Researcher: The target is a DUF3024 domain-containing protein from Vibrio sp. 10N.286.49.B3.

Target sequence: MMITNIRHNRLMKLADDLCINRNQNHPVELGKSLFEPYPEGVEFLKAHYLLDSVHSEYTKPIARLVHDIVDETWLLWFVDEKEEWVVYPYLNQPASLEVLLTEIKYDPQGLIWG

Starting minibinder sequence: SEIEESIRLFEELLAALESGDYQLLDVFMKIIRLVYLGAMDKEAGKELKKLATARQGEGAIEIAREEFEAFKARN

Here is the predicted structure of the unmutated complex.
Amino acid sequence: MMITNIRHNRLMKLADDLCINRNQNHPVELGKSLFEPYPEGVEFLKAHYLLDSVHSEYTKPIARLVHDIVDETWLLWFVDEKEEWVVYPYLNQPASLEVLLTEIKYDPQGLIWG
Amino acid sequence: SEIEESIRLFEELLAALESGDYQLLDVFMKIIRLVYLGAMDKEAGKELKKLATARQGEGAIEIAREEFEAFKARN
């Protein structure tokens, strides 16, 4: 099986920990970090809420971390300036899950979370 | 069913490749799922990813068609 239930649950926990850490260290007024399951992986999203409304939110996917069983690797995808999903080019990929999560967490290029 | 899902994925993959106007992530996800389901040979999947990335549509279409015909023949 490409992704087992054990691997999936661990990935979701790592994604949750990442988002919790980012939200504790960044003002939520600049966007809240969220994650959701994605086929064969996880996607990360940035969400904004209007101050006076529980009925309005603005949410945008900004990264996708995918296990590619064909090459047996993890790939980080992000949205480029043309609004297209491409393999993130500012680190050598394929790379380990830990390296990719670290890149998402710290966003050293400022191009994932903005 | 997995057979119905595989047929749909092959059809969507071929339509995307034939159009030439596809998002690479969408194509990759279809190939990955087809290999996971056992509908596409793993080595064929690797080559198809290379050709789709390079936008070499004729070669990509040929591989996808060959794999789809093989899938239909055994199902």

Modeller: All structures and binding effects here are computed predictions, not laboratory measurements.

Researcher: What happens with the binder changes Q23K, L25Y and M29I?

Modeller: The combination is predicted to be harmful. K23, in a loop, gains a salt bridge to target E84. On helix 2, Y25 keeps leucine's contacts with target W77 and W85, reaches R64 and hydrogen-bonds to Y38. But I29 loses methionine's reach to target P39 and E40, and binder L24 leaves target W77. Those losses may outweigh the gains, so the starting design remains the parent.

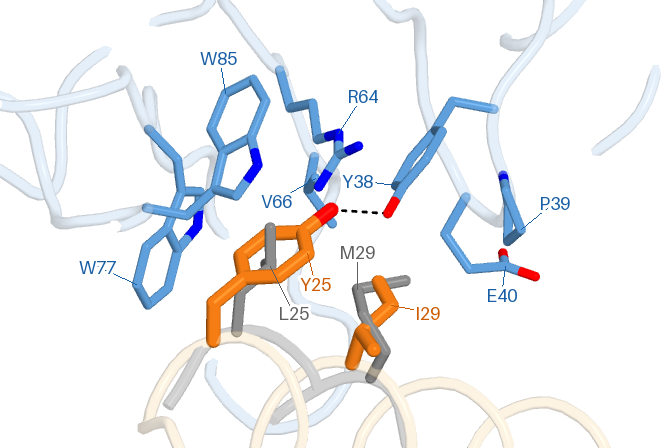
L25Y and M29I near target Y38, P39, E40, W77 and W85, with old side chains gray, new ones orange and target residues blue. Throughout, dashed lines are the polar contacts of just the one model drawn; some don't hold up in repeat predictions, and the text doesn't count them.

Researcher: And L24M with L25Y?

Modeller: This pair also ranks lower. Y25 makes the same hydrogen bond, but M24 has no stable contact where leucine lay against target W77. Binder M29 also loses target E40. Either change could be responsible.

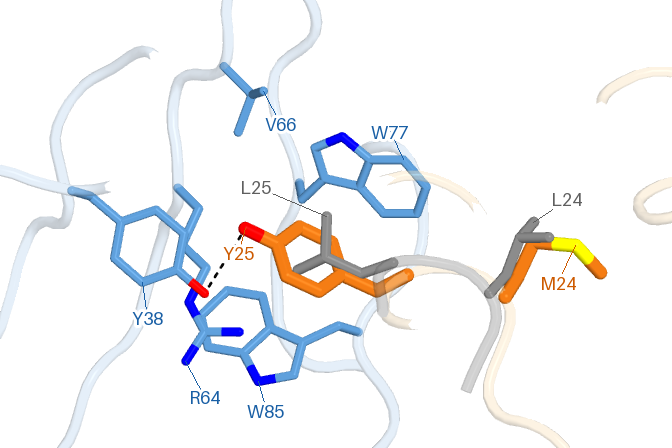
L25Y and L24M beside target Y38, R64, W77 and W85.

Researcher: What does G45Y do alone?

Modeller: It is predicted to bind worse. Glycine, on helix 3, only grazes target V70, whereas tyrosine rests against it and hydrogen-bonds to target D68. However, binder K46 and K49 lose target V70, and binder K42 loses its salt bridge to target E72. The ring probably crowds its neighbors away from this target loop.

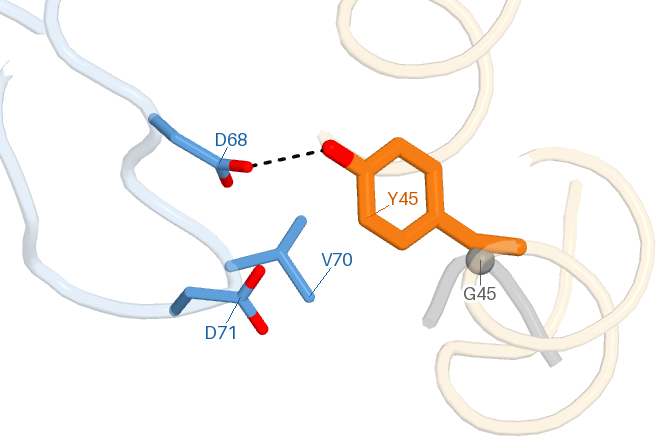
G45Y with target D68, V70 and D71.

Researcher: How about M29H, I32V and K42N?

Modeller: They are strongly disfavored by the calculation, which cannot place the binder reliably. In the parent, M29 lies across target Y38, P39, E40 and V66, I32 meets target M2 and D68, and K42 pairs with target E72. Losing nonpolar surface and a charge together could explain it, but the blame cannot be divided.

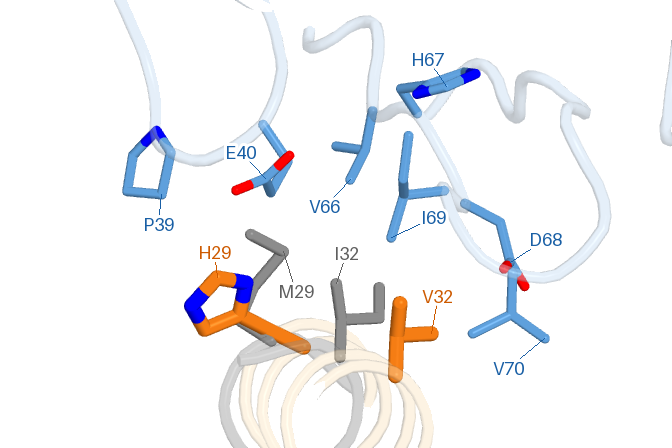
I32V and M29H near target P39, E40, V66 and D68.

Researcher: What comes of G45W with K49R?

Modeller: The pair is predicted to be deleterious. Binder K49 forms salt bridges with target D68 and D71, but R49 holds no lasting contact despite keeping the charge. W45 merely brushes that loop, and binder K42 again loses its salt bridge. Bulk at 45 may be the trouble, though the arginine could contribute.

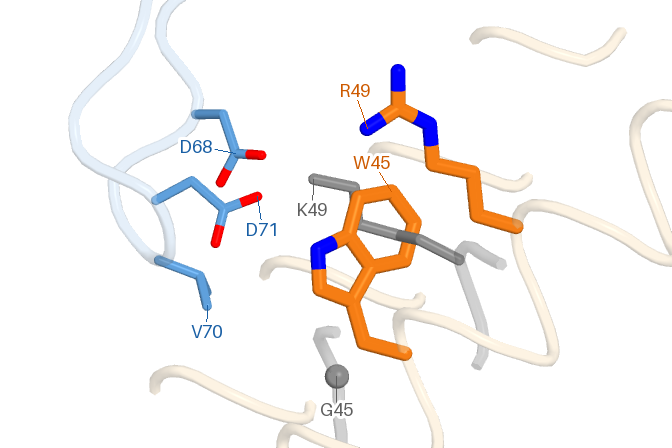
K49R and G45W beside target D68, V70 and D71.

Researcher: And Y36M with G45L?

Modeller: That step ranks lower. M36, on helix 2, trades tyrosine's contacts with target M1 and M2 for E40. L45 settles against target V70, but binder I32 loses target M2 and D68. The new contacts apparently do not make up for the old.

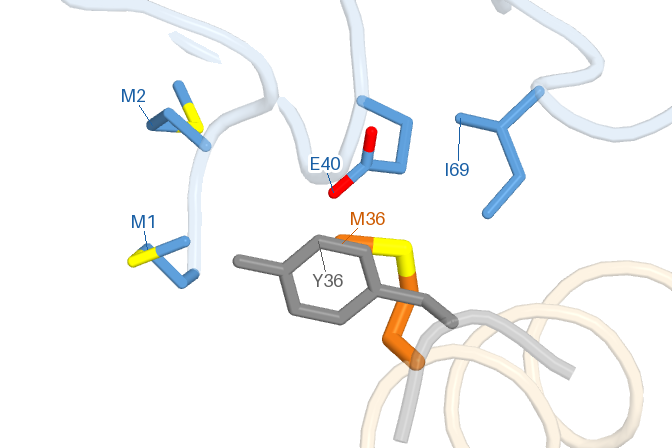
Y36M among target M1, M2, E40 and I69.

Researcher: What about M29Y, I32V and K46R?

Modeller: This variant is predicted to bind much worse, and its position on the target is uncertain. The changes replace the flexible methionine over target Y38 and V66, shorten the side chain by target D68, and alter a lysine touching target V70. Both steps that change M29 alongside I32V fare badly, without separating the two.

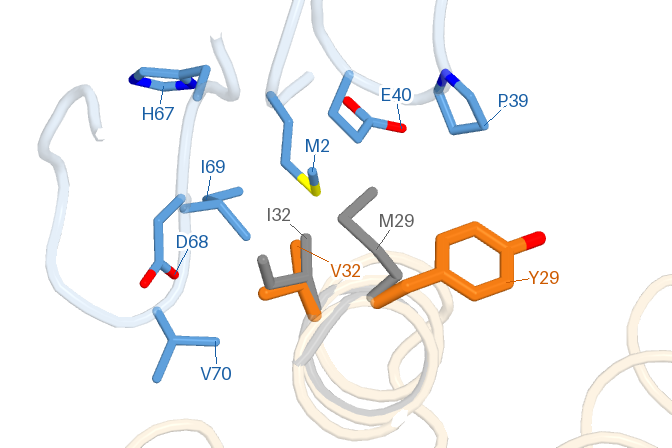
M29Y and I32V overlaid on the parent's pose, near target P39, E40 and D68.

Researcher: How do L24R, M29R and K49M fare?

Modeller: They are predicted to be very harmful, and no dependable complex emerges. Arginines replace nonpolar side chains beside target W77 and V66, while methionine cannot form lysine's salt bridges to target D68 and D71. Any of these could be a chemical mismatch.

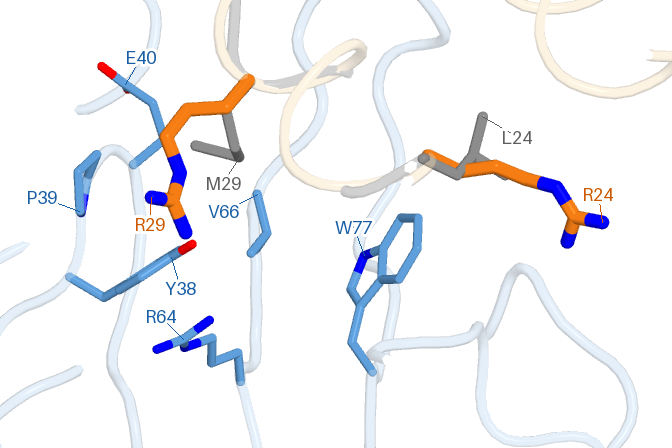
M29R and L24R overlaid on the parent's pose, near target Y38, V66 and W77.

Researcher: What about L25E with I32S?

Modeller: The calculation disfavors them. E25 gains a salt bridge to target R64 and a hydrogen bond to Y38, but loses W85. Serine hardly reaches target M2 and D68, which isoleucine contacted, and binder M29 loses target V66. Reduced nonpolar contact may cost more than the polar bonds return.

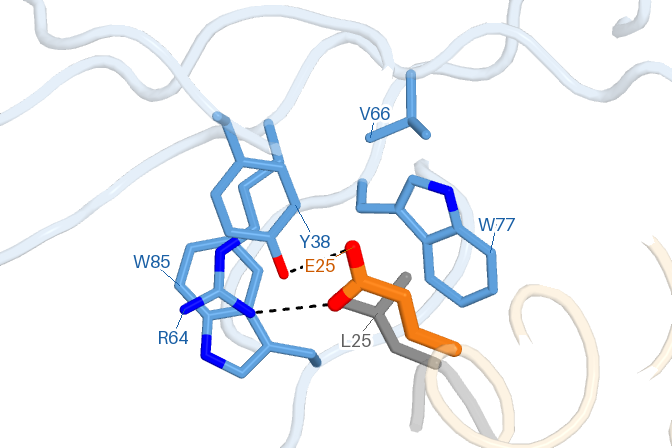
L25E with target Y38, R64, W77 and W85.

Researcher: And L25H alone?

Modeller: It is predicted to be helpful, and this variant becomes the parent. Histidine keeps leucine's contacts with target W77 and W85 and adds Y38 and R64. A compact, polar ring plausibly suits this partly aromatic, partly charged site. Elsewhere, binder R33 gains a salt bridge to target E40 and binder V35 reaches target I69, while binder L24 leaves target W77. Tyrosine at 25 touched the same residues but always came with other changes, so the contacts do not establish why histidine fares better.

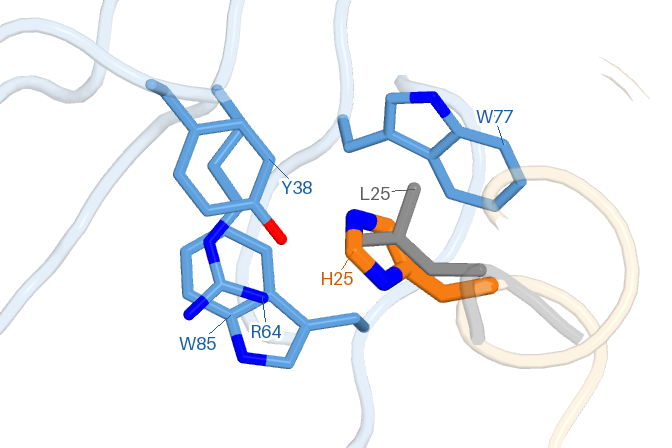
L25H among target Y38, R64, W77 and W85.

Researcher: What do I31Y and I32H do to that parent?

Modeller: Together they rank lower. On helix 2, Y31 leans on target V70, which isoleucine only skimmed. H32 keeps target E40 and hydrogen-bonds to the backbone of H67, but gives up D68. Binder M29 loses target V66 and binder K49 loses target V70, so the additions may displace useful packing.

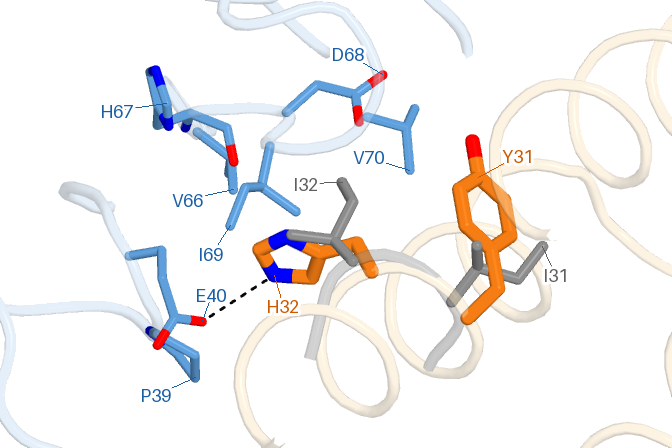
I32H and I31Y near target E40, H67, D68 and V70.

Researcher: How about Y36R with G45A?

Modeller: This step is predicted to be beneficial, and both changes carry forward. Binder Y36 lay against target E40 and I69. Arginine keeps I69 and forms a salt bridge with E40, while binder R33 loses its own. Its long chain and charged tip seem suited to neighboring nonpolar and acidic residues. A45 adds a small contact with target V70 without costing the nearby lysines theirs. Neither change can be credited alone.

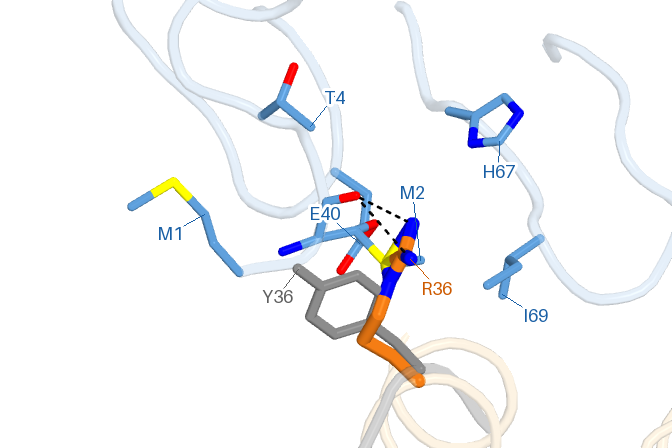
Y36R beside target E40 and I69.

Researcher: What happens with H25R and K49Y?

Modeller: They rank far lower, with no trustworthy binding arrangement. Arginine would bring positive charge near target R64, where histidine nestled, and tyrosine removes the charge facing target D68 and D71. Both are plausible liabilities.

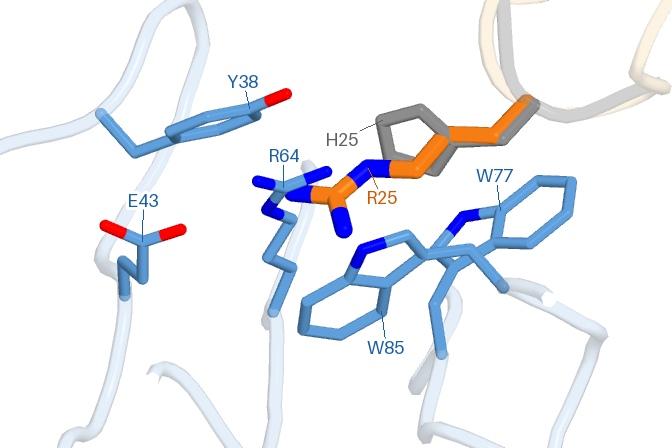
H25R overlaid on the parent's pose, near target Y38, R64, W77 and W85.

Researcher: And F28R?

Modeller: It is predicted to bind worse. Phenylalanine, on helix 2, covers target L75 and W77. Arginine keeps W77 and gains a salt bridge to target D68 but abandons L75, and binder K49 loses target V70. This hydrophobic patch appears to prefer a ring to an added charge pair.

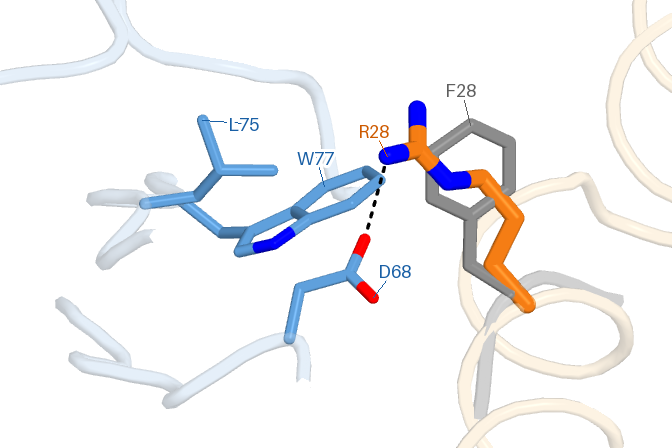
F28R with target D68, L75 and W77.

Researcher: What does Q23E do?

Modeller: It is predicted to be neutral, so the parent stays. Glutamine touches target E84, whereas glutamate loses that contact and only brushes target W85. This loop position seems to contribute little.

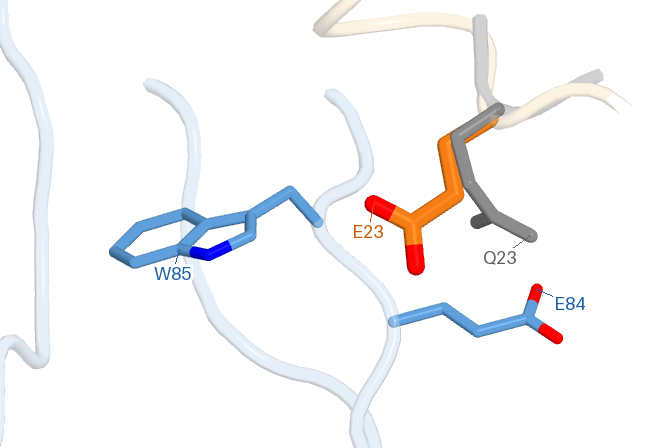
Q23E near target E84 and W85.

Researcher: How do F28Y, I32F and A45G fare?

Modeller: They are favored by the calculation and give the new parent. Y28 covers target L75 and W77 just as phenylalanine did. F32 exchanges isoleucine's contact with target E40 for V66 and I69 while keeping D68, so its broad ring may fill that mostly nonpolar surface better. Position 45 returns to glycine and makes only glancing contact with target V70. This step does not separate their effects.

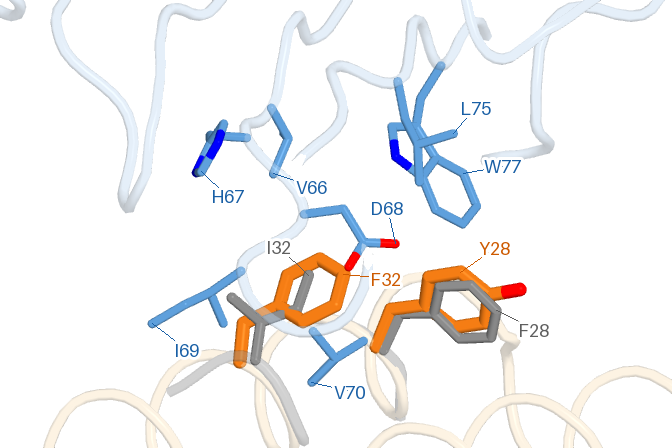
I32F and F28Y against target V66, D68, I69, L75 and W77.

Researcher: What about V35A?

Modeller: It is predicted to be harmless, with no gain, and is not kept. Alanine on helix 2 scarcely reaches target I69 and V70, which valine contacted. Binder K42 now touches target I69 and binder K46 touches target D71, which may compensate.

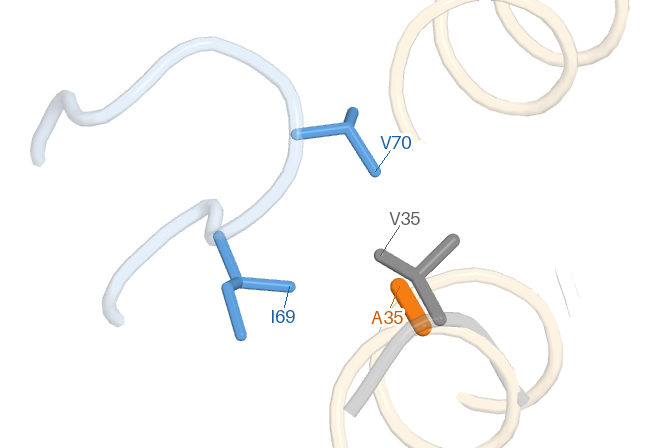
V35A beside target I69 and V70.

Researcher: And Y28F?

Modeller: It ranks about the same, and Y28 stays. Both rings lie against target L75 and W77, so the hydroxyl appears dispensable. That suggests the earlier gain came from I32F, A45G or both, rather than F28Y.

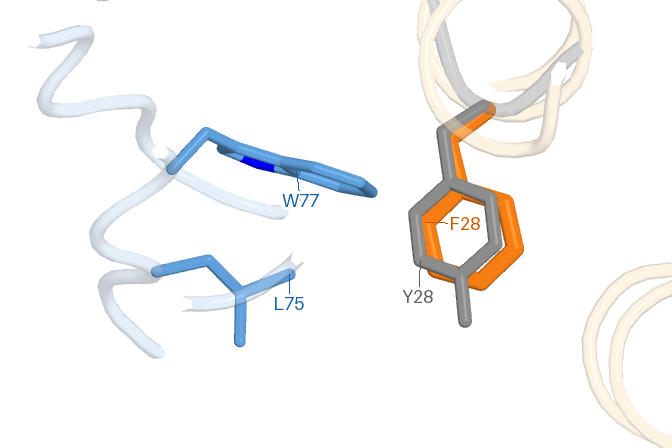
Y28F with target L75 and W77.

Researcher: What comes of H25F, Y28G and G45E?

Modeller: They are predicted to be highly deleterious, leaving the binder's placement unresolved. Glycine removes the ring over target L75 and W77 and may destabilize helix 2. Glutamate puts negative charge near target D68 and D71, and phenylalanine removes histidine's polarity beside target R64. Their shares of the damage are unknown.

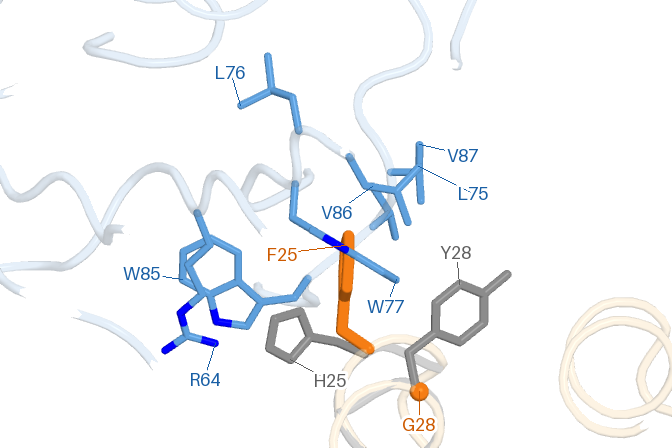
H25F and Y28G overlaid on the parent's pose, near target R64, L75, W77 and W85.

Researcher: Which design is best overall?

Modeller: The one carrying L25H, F28Y, I32F and Y36R, with glycine restored at 45. It ranks far higher than the start, and its predicted interface is confident.

Final sequence: SEIEESIRLFEELLAALESGDYQLHDVYMKIFRLVRLGAMDKEAGKELKKLATARQGEGAIEIAREEFEAFKARN

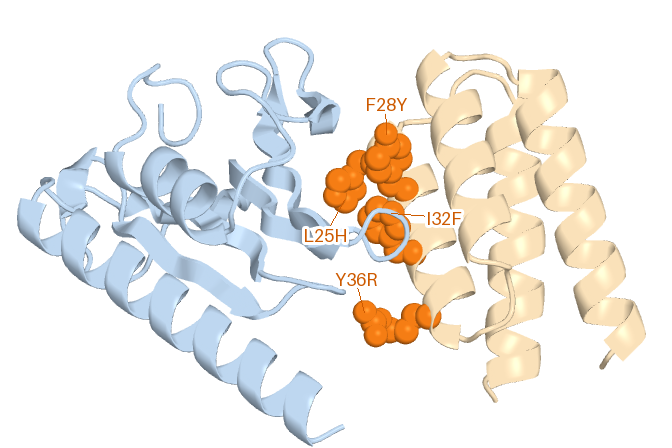
The final complex, with the target pale blue, the binder pale orange and side chains that differ from the start as orange spheres.

Researcher: What does this target want from a binder?

Modeller: The predictions favor a largely aromatic and nonpolar face on helix 2. That means histidine at 25 among target Y38, R64, W77 and W85, and phenylalanine or tyrosine at 28 over target L75 and W77. The best design also has methionine at 29 across target Y38, P39 and V66, and phenylalanine at 32 against target V66, D68 and I69. Around that face, they favor positive charges meeting the target's acids: binder R36 with E40, binder K42 with E72, and binder K49 with D68 and D71. Binder positions 23 and 35 tolerate the single changes tried.

The predictions argue against arginine at 28 and against anything larger than alanine at 45. Replacing M29 or K49, or making 32 smaller or polar, is also disfavored, though that evidence comes only from combined changes. A new hydrogen bond or salt bridge is not expected to help if it costs the packing around it.